# A nanobody against a pre-peptidase C-terminal domain protein

A lone glutamate supplies the only charged side chain at this site, a patch of strands and loops on a pre-peptidase C-terminal domain-containing protein from Cystobacterineae. Every structure and binding verdict here came from computation, not measurement.

Target: MQSRMWMSAMVVLVSACGGEVTQEELELGSLKQRLELFQYNATETNTASNTNSATQPIELGVNETVMIGTCGLNGAASDPTNNNVVRLKNPAGVEVTSWGVFSSGCTSFSRVSYTAPAAGVYSIWAGCSSSQSCSGTVSVSKRKGQVTYSALNTNGALLNTYNKQYFFDGGDVIRVSTCTNSSYGASVTSGDTFLRLFKQTSTSTGYTEVALSDNAAGCGTASELTYLVPSAGYYQIRAGCAGNSSCNATFVVYKE

Starting nanobody: EVQLVESGGGLVQAGGSLRLSCAASGFTISGYVATWYRQAPGKEREWVAAISILDRTFYADSVKGRFTISRDNSKNTVYLQMNSLKPEDTAVYYCNVWGASYSGSTENYWGQGTQVTVSS

The two are predicted to dock like this:
């Protein structure tokens, strides 16, 4: 454990010559992880609006879309009794919070969806309803893609699919969805969707299926899958429809 | 004692350059976001530039290509290099250093400001 931790956590040995990961590099890696997830305890935050609130910086690029919350995202956790609240402020300190519609089990203020019009360092504010005390874990999900498609005779997304691929690192969690209720920017305009996810296996055109979704709970005929990436590489979404039906939809791809 | 002290302001001709410094004492600026703001008389404070915890830099459109934010952790100092200055850059410039706050304590420090005046 100790030797693996300093080796895997960038600690240790490869020499005084700099082939070894330093303690400073370990701290930077830990800091990066905290920017994507953070735990908080708070009281008397006046619905996450005052200085009793927990805060966390988040970098956003131009036109970058995010979902930020304590509920319905990988790694997120809500208080078992009291209501979590999340807000977002832009670099000028102006609130830009937009609470969306959420799947069952999430309170109205527990998740923010936002598309940044300008690059900068934004501020996540986390707290509790009114004067409550609460704890939670805020997770950040960043959108990699949004694709509108039509399909017919896909045999449950086995053929005649719309295909799009994205690079992911090991340890990433992929979310792919046509479900408006749970994934900002997703929609089904007609029909019953089916999504499959494949990993590219080599520099050739080889692919292996790693996940699928026909209907997701709380999503009606829409589809949603999540997948923990075991190794870096290209992952291809194959979007189709249930059976050999037709459908029209927009799928979104998030990194969680 | 915790302090942020801005310096390097002054009077400069249009087209000239200034370098502002924001020196921190009593805490270490590594691991924090550093941000420059400015406020002209009779106007609201506006955001100018930021450097993130990961040393990525961001700029307001009005200063892109002319201003450069940087930080030197060994000197515990944030800089704003201002080139091709215009009269509309005239303002008091403030340094703000801030980070994560988990329990309601403020991790948010401000300097007192330094005056920049650009004459035509």
């Amino acid at each position: 454990m100790q030797s693996r931790m300093w080796m895997s956590a960038m600690v240790v040995l490869v020499s005084a010559c700099g082939g070894e990961v330093t303690q400073e590099e370990l701290e930077l890696g830990s800091l990066k992880q905290r920017l994507e997830l953070f735990q908080y305890n708070a009281t008397e935050t006046n619905t996450a609006s005052n200085t009793n609130s927990a805060t966390q910086p988040i970098e956003l690029g131009v036109n970058e879309t995010v979902m930020i919350g304590t509920c319905g995202l990988n790694g997120a956790a809500s208080d078992p009794t009291n209501n979590n609240v999340v807000r977002l402020k832009n670099p000028a300190g102006v609130e830009v919070t937009s609470w969306g519609v959420f799947s069952s089990g999430c309170t109205s203020f527990s998740r923010v969806s936002y598309t940044a019009p300008a690059a900068g360092v934004y501020s996540i504010w986390a707290g509790c309803s009114s004067s409550q005390s609460c704890s939670g874990t805020v997770s950040v999900s960043k959108r990699k893609g949004q694709v509108t498609y039509s399909a017919l005779n896909t045999n449950g997304a086995l053929l005649n699919t719309y295909n799009k691929q994205y690079f992911f690192d090991g340890g990433d969690v992929i979310r792919v969805s046509t479900c408006t209720n749970s994934s900002y920017g997703a929609s089904v305009t007609s029909g019953d969707t089916f999504l499959r996810l494949f990993k590219q296996t080599s520099t050739s055109t080889g692919y292996t299926e790693v996940a699928l979704s026909d209907n997701a709970a709380g999503c009606g005929t829409a589809s949603e899958l999540t997948y923990l990436v075991p190794s870096a590489g290209y992952y291809q979404i194959r979007a189709g429809c249930a059976g050999n039906s037709s459908c029209n939809a927009t799928f979104v791809v998030y990194k969680e | 004692e915790v302090q942020l002290v801005e310096s390097g302001g002054g009077l400069v001709q249009a087209g000239g350059s200034l370098r502002l410094s924001c020196a921190a004492s009593g805490f270490t600026i590594s691991g924090y976001v550093a941000t420059w703001y400015r406020q002209a008389p009779g106007k609201e404070r506006e955001w100018v530039a930021a450097i993130s915890i990961l040393d990525r830099t961001f700029y307001a459109d009005s200063v892109k290509g002319r201003f450069t934010i940087s930080r030197d952790n060994s000197k515990n100092t944030v800089y704003l290099q201002m080139n091709s200055l215009k009269p509309e850059d005239t303002a008091v410039y403030y340094c703000n250093v801030w980070g994560a706050s988990y329990s309601g304590s403020t991790e948010n420090y401000w300097g007192q400001g330094t005056q920049v005046t650009v004459s035509s």

Numbering runs sequentially along each chain, not by an antibody scheme. Initially, the binder's CDR2 surrounded that glutamate, target Glu59, while CDR3 lay along target Phe38, Thr55 and Pro57, and framework Tyr37 and Trp47 met the target's Pro91 loop. Each mutant changed two binder residues in the incumbent, the best design so far.

## Tyr102 to Trp, Thr106 to Gln

This mutant underperformed heavily in silico and yielded no reliable pose. In CDR3, Tyr102 had packed on target Phe38, while Thr106 had no steady partner. The larger indole may have fitted poorly, but neither change was tested alone.

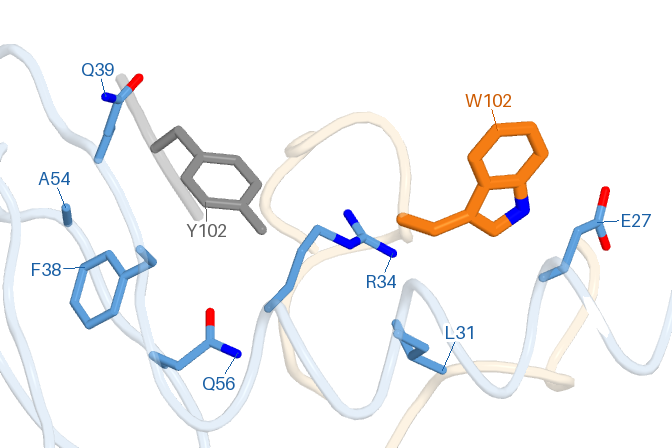
Tyr102 to Trp on the incumbent's pose near target Phe38, with the old side chain gray, the new orange and target residues blue. These views use one predicted model apiece and draw its polar contacts as dashes; a bond that most other predictions lack is treated as absent in the text.

## Ile53 to Val, Leu54 to Glu

These CDR2 changes were predicted to improve binding and were kept. Ile53 had packed on target Leu31; valine only grazed Pro57. Position 54 skimmed target Glu59 before and after, now with a like charge. Neither contact explains the gain, but CDR3 settled in: Ala100 packed on target Gln56, and Gly104 and Thr106 made backbone hydrogen bonds with target Asn41 and Thr51, respectively.

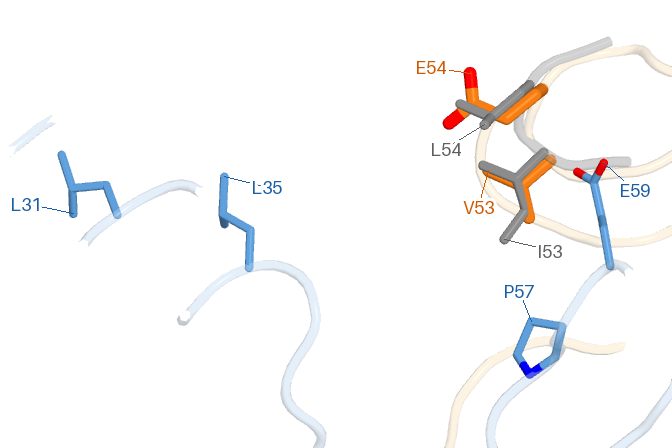
Ile53 to Val and Leu54 to Glu near target Leu31, Pro57 and Glu59.

## Gly99 to Asn, Gly104 to Ala

Replacing both glycines brought a large predicted loss, with no trustworthy complex. Their backbones had hydrogen-bonded to target Thr55 and Asn41, respectively. Added side chains may have crowded the target or disfavored loop conformations that glycine allows.

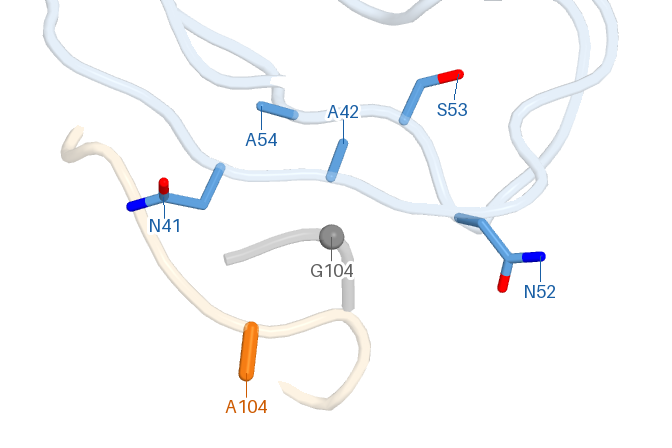
Gly104 to Ala on the incumbent's pose near target Asn41 and Asn52.

## Arg56 to Pro, Ser103 to Thr

Predicted binding fell sharply, and the placement became uncertain. Arg56 had formed a salt bridge with target Glu59, whereas Ser103 only brushed target Asn41. Proline removes the charge and constrains the backbone, making it the likelier culprit.

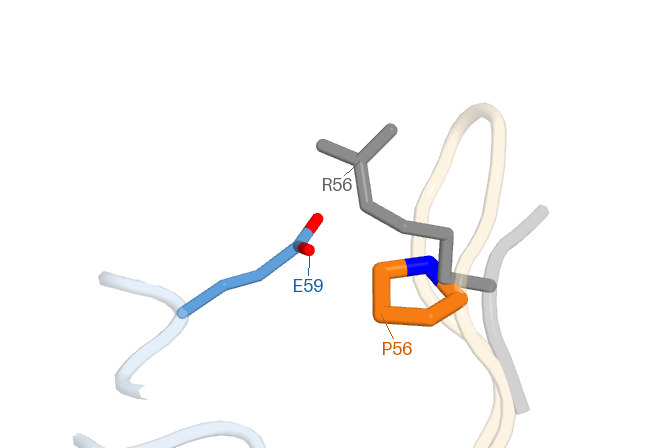
Arg56 to Pro on the incumbent's pose beside target Glu59.

## Ala100 to Pro, Thr106 to Gln

This pair outperformed the incumbent in silico and replaced it. Ala100 had packed on target Gln56; proline met Pro57, perhaps also stiffening CDR3. Gln106 kept threonine's backbone bond with target Thr51, while its longer side chain packed on Thr51, Thr55 and Trp125 and hydrogen-bonded to the Ser53 backbone. These additions apparently outweighed losing the bond between binder Gly104 and target Asn41. Gln106 was therefore not harmful in every setting.

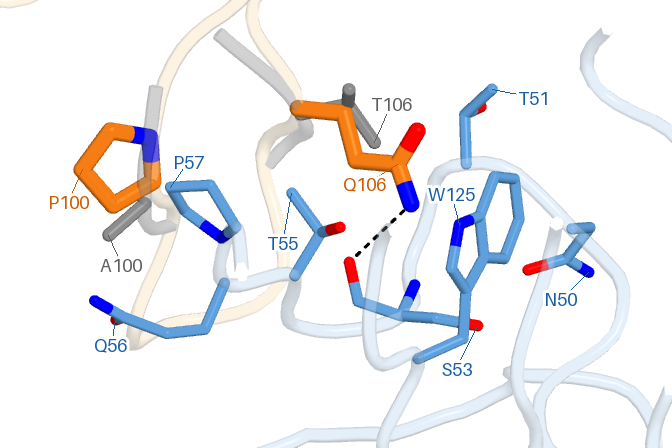
Ala100 to Pro and Thr106 to Gln near target Thr51, Pro57 and Trp125.

## Val53 to Ile, Ser105 to Thr

Adding these two methyl groups gave a predicted gain, and both were carried forward. The restored isoleucine packed on target Pro57, which valine had scarcely reached. Position 105 stayed at the fringe of target Thr51, while binder Ser103 now packed on target Asn41. Better nonpolar contact is plausible, though the credit cannot be divided.

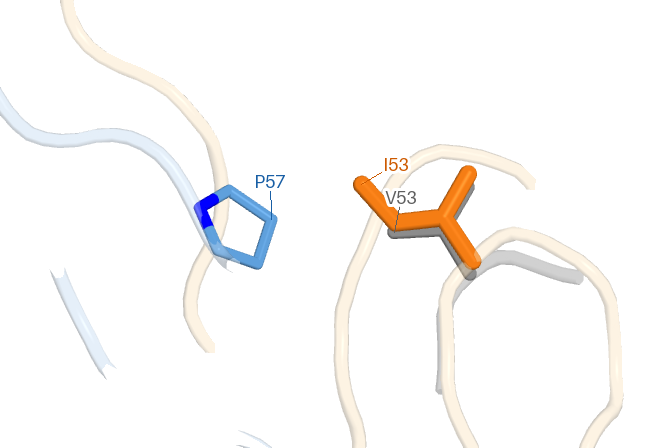
Val53 to Ile beside target Pro57.

## Pro100 to Ala, Thr105 to Ser

The double reversion underperformed by a wide margin in silico. Pro100 had by now covered target Gln56 and Pro57; alanine reached only Gln56. Position 105 remained peripheral. Binder Trp98 shifted from target Gln56 to Val121, and Ser103 lost its packing on target Asn41, suggesting that the reverted residues had helped shape the loop.

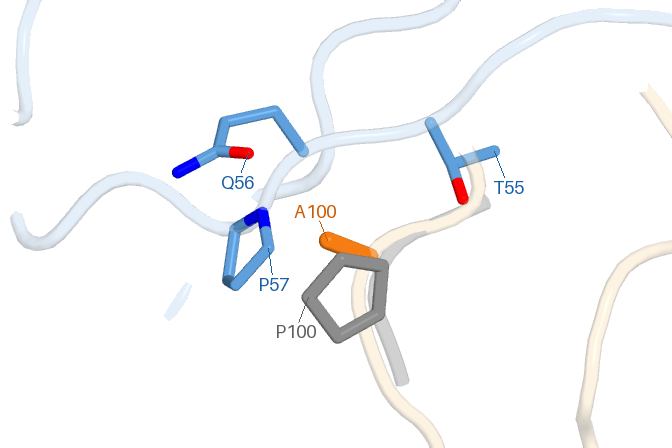
Pro100 to Ala near target Gln56 and Pro57.

## Ser52 to Thr, Ser101 to Asn

These substitutions were predicted to impair binding severely, leaving no dependable pose. Ser52 had hydrogen-bonded to target Glu59, and Ser101 had paired backbones with target Thr55. Both replacements remain polar, so extra bulk may have been the problem.

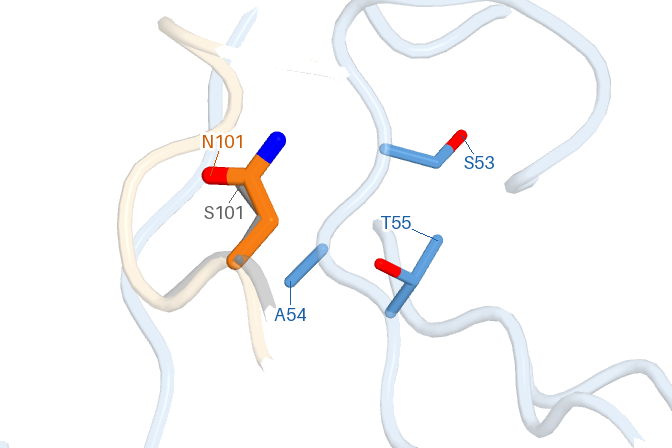
Ser101 to Asn near target Ala54 and Thr55.

## Phe58 to Asp, Gly99 to Phe

A steep predicted loss followed, without a credible docking. Phe58 had covered target Glu59, Ala119, Gly120 and Val121; aspartate would swap that broad ring for a charge repelled by Glu59. Phenylalanine at 99 could also have disturbed the backbone bond to target Thr55.

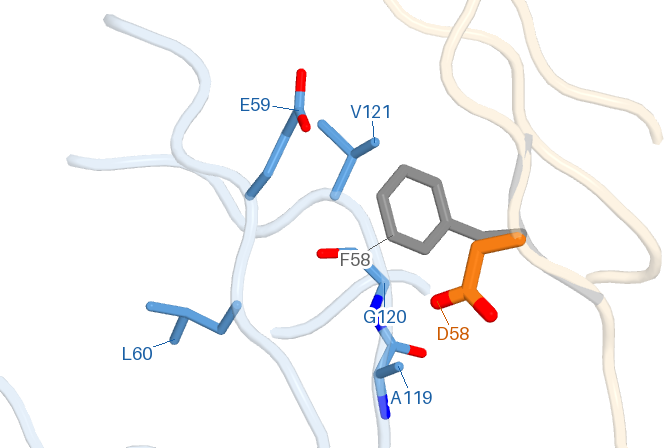
Phe58 to Asp on the incumbent's pose near target Glu59 and Val121.

## Ala50 to Val, Phe58 to Leu

The mutant fell far behind in silico, its pose unresolved. Ala50 had only skimmed target Val121. Leucine preserved hydrophobicity at 58 but lacked the flat face that had lain over target Gly120 and its neighbors. Ring shape may matter, although crowding by valine is also possible.

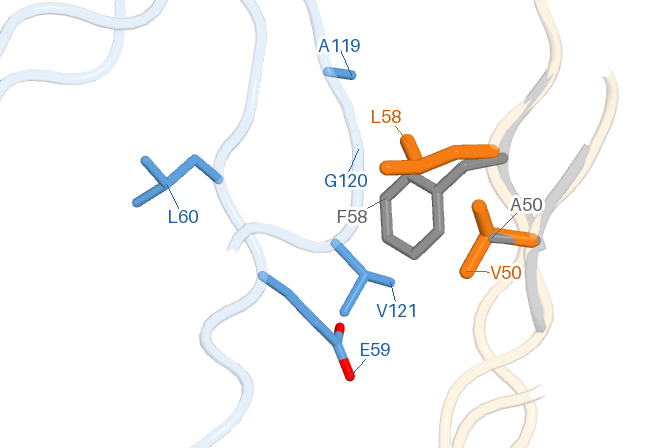
Ala50 to Val and Phe58 to Leu on the incumbent's pose near target Gly120 and Val121.

## Tyr102 to Arg, Gln106 to Gly

The result was a predicted loss. Arg102 retained tyrosine's packing on target Phe38 and backbone bond with Asn41, adding hydrogen bonds to Thr55 and Gln56. Gly106, however, held none of glutamine's contacts, and binder Trp98 and Ser103 each lost some packing. The new bonds apparently could not compensate.

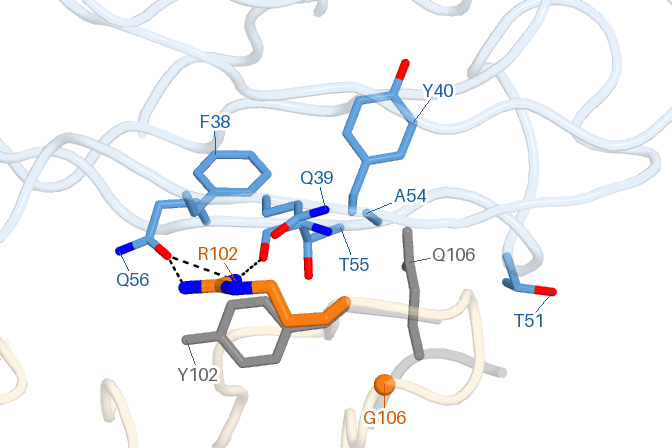
Tyr102 to Arg and Gln106 to Gly near target Phe38, Thr51 and Gln56.

## Val33 to Thr, Arg56 to Phe

Computed binding deteriorated greatly, and no convincing complex emerged. Val33, in CDR1, had packed on target Pro57 and Val121. Threonine would bring a hydroxyl to that nonpolar patch, while phenylalanine could not replace the salt bridge to target Glu59.

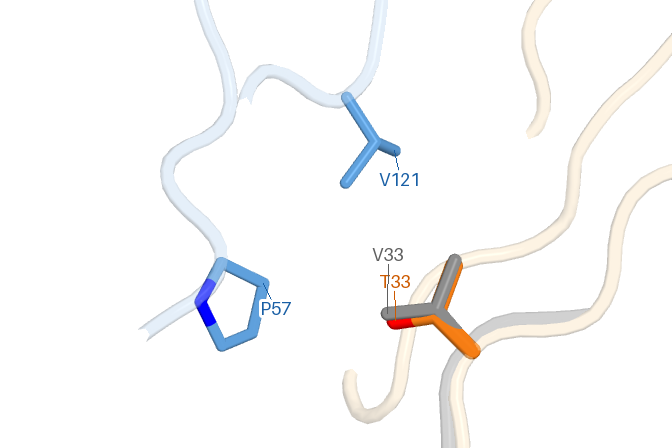
Val33 to Thr on the incumbent's pose near target Pro57 and Val121.

## Ser101 to Ile, Gly104 to Leu

These changes produced a large predicted loss and no secure pose. Ser101 had bonded to target Thr55, and Gly104 had lightly touched target Thr51, Asn52 and Ser53. Branched hydrophobic side chains probably overfilled this polar stretch.

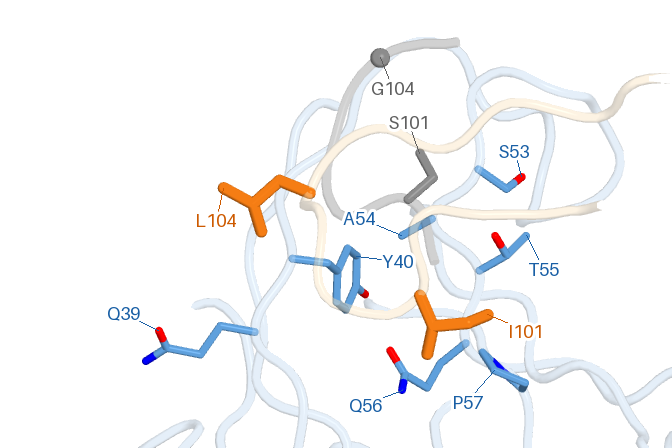
Ser101 to Ile and Gly104 to Leu on the incumbent's pose near target Ser53 and Thr55.

## Arg56 to Tyr, Gln106 to Gly

The pair was predicted to impair binding drastically, with no reliable placement. It removed both the salt bridge to target Glu59 and the side chain reaching target Trp125. Gly106 had retained a pose alongside Arg102, which suggests that losing Arg56 added to the damage.

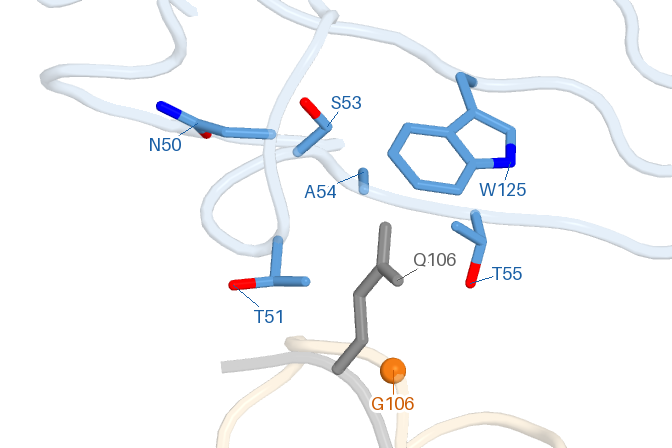
Gln106 to Gly on the incumbent's pose near target Thr51 and Trp125.

## Phe58 to Tyr, Gln106 to Lys

This mutant underperformed in silico. Tyr58 preserved phenylalanine's packing and added a hydrogen bond to target Glu59. Lys106 kept no steady contact, and binder Ser103 slipped from target Asn41. Losing glutamine's amide and packing seems the likelier cause.

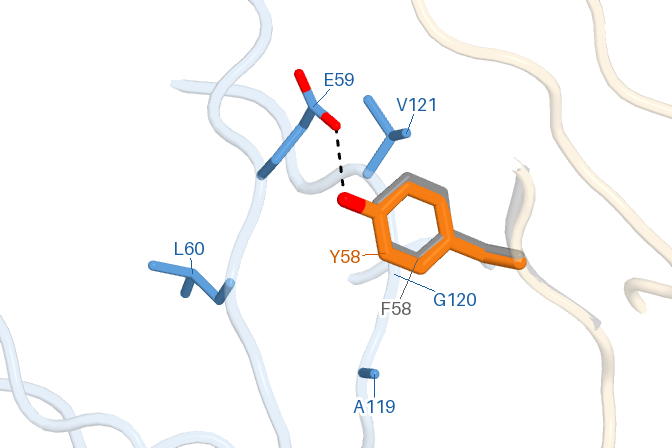
Phe58 to Tyr near target Glu59, Gly120 and Val121.

## What the target wants

The best design came from Val53 to Ile with Ser105 to Thr. It far outperformed the start in silico, with a confidently modelled interface, and differed from it by Glu54, Pro100, Thr105 and Gln106.

Final nanobody: EVQLVESGGGLVQAGGSLRLSCAASGFTISGYVATWYRQAPGKEREWVAAISIEDRTFYADSVKGRFTISRDNSKNTVYLQMNSLKPEDTAVYYCNVWGPSYSGTQENYWGQGTQVTVSS

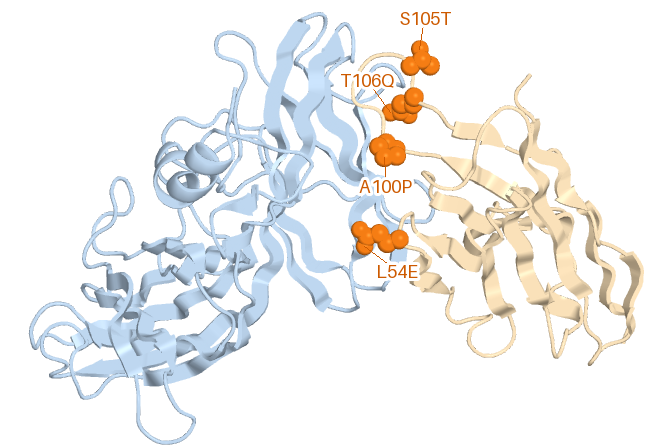
The final complex, target pale blue and binder pale orange, with changed side chains as orange spheres.

The predictions favor binder Ser52 and positively charged Arg56 at target Glu59, with an aromatic ring at binder 58 over target Ala119 to Val121. Target Pro57 suits nonpolar partners: binder Val33, Ile53, Trp98 and Pro100. In CDR3, they favor small residues at 99, 101 and 104, Tyr102 against target Phe38, and Gln106 reaching target Ser53 and Trp125. Framework Tyr37 and Trp47 met target Pro91 and Ala92 but were never varied.

Since changes came in pairs, each preference is an inference. The predictions argue against removing the salt bridge, losing the ring at 58, enlarging the small CDR3 residues, or trading Gln106 for glycine or lysine.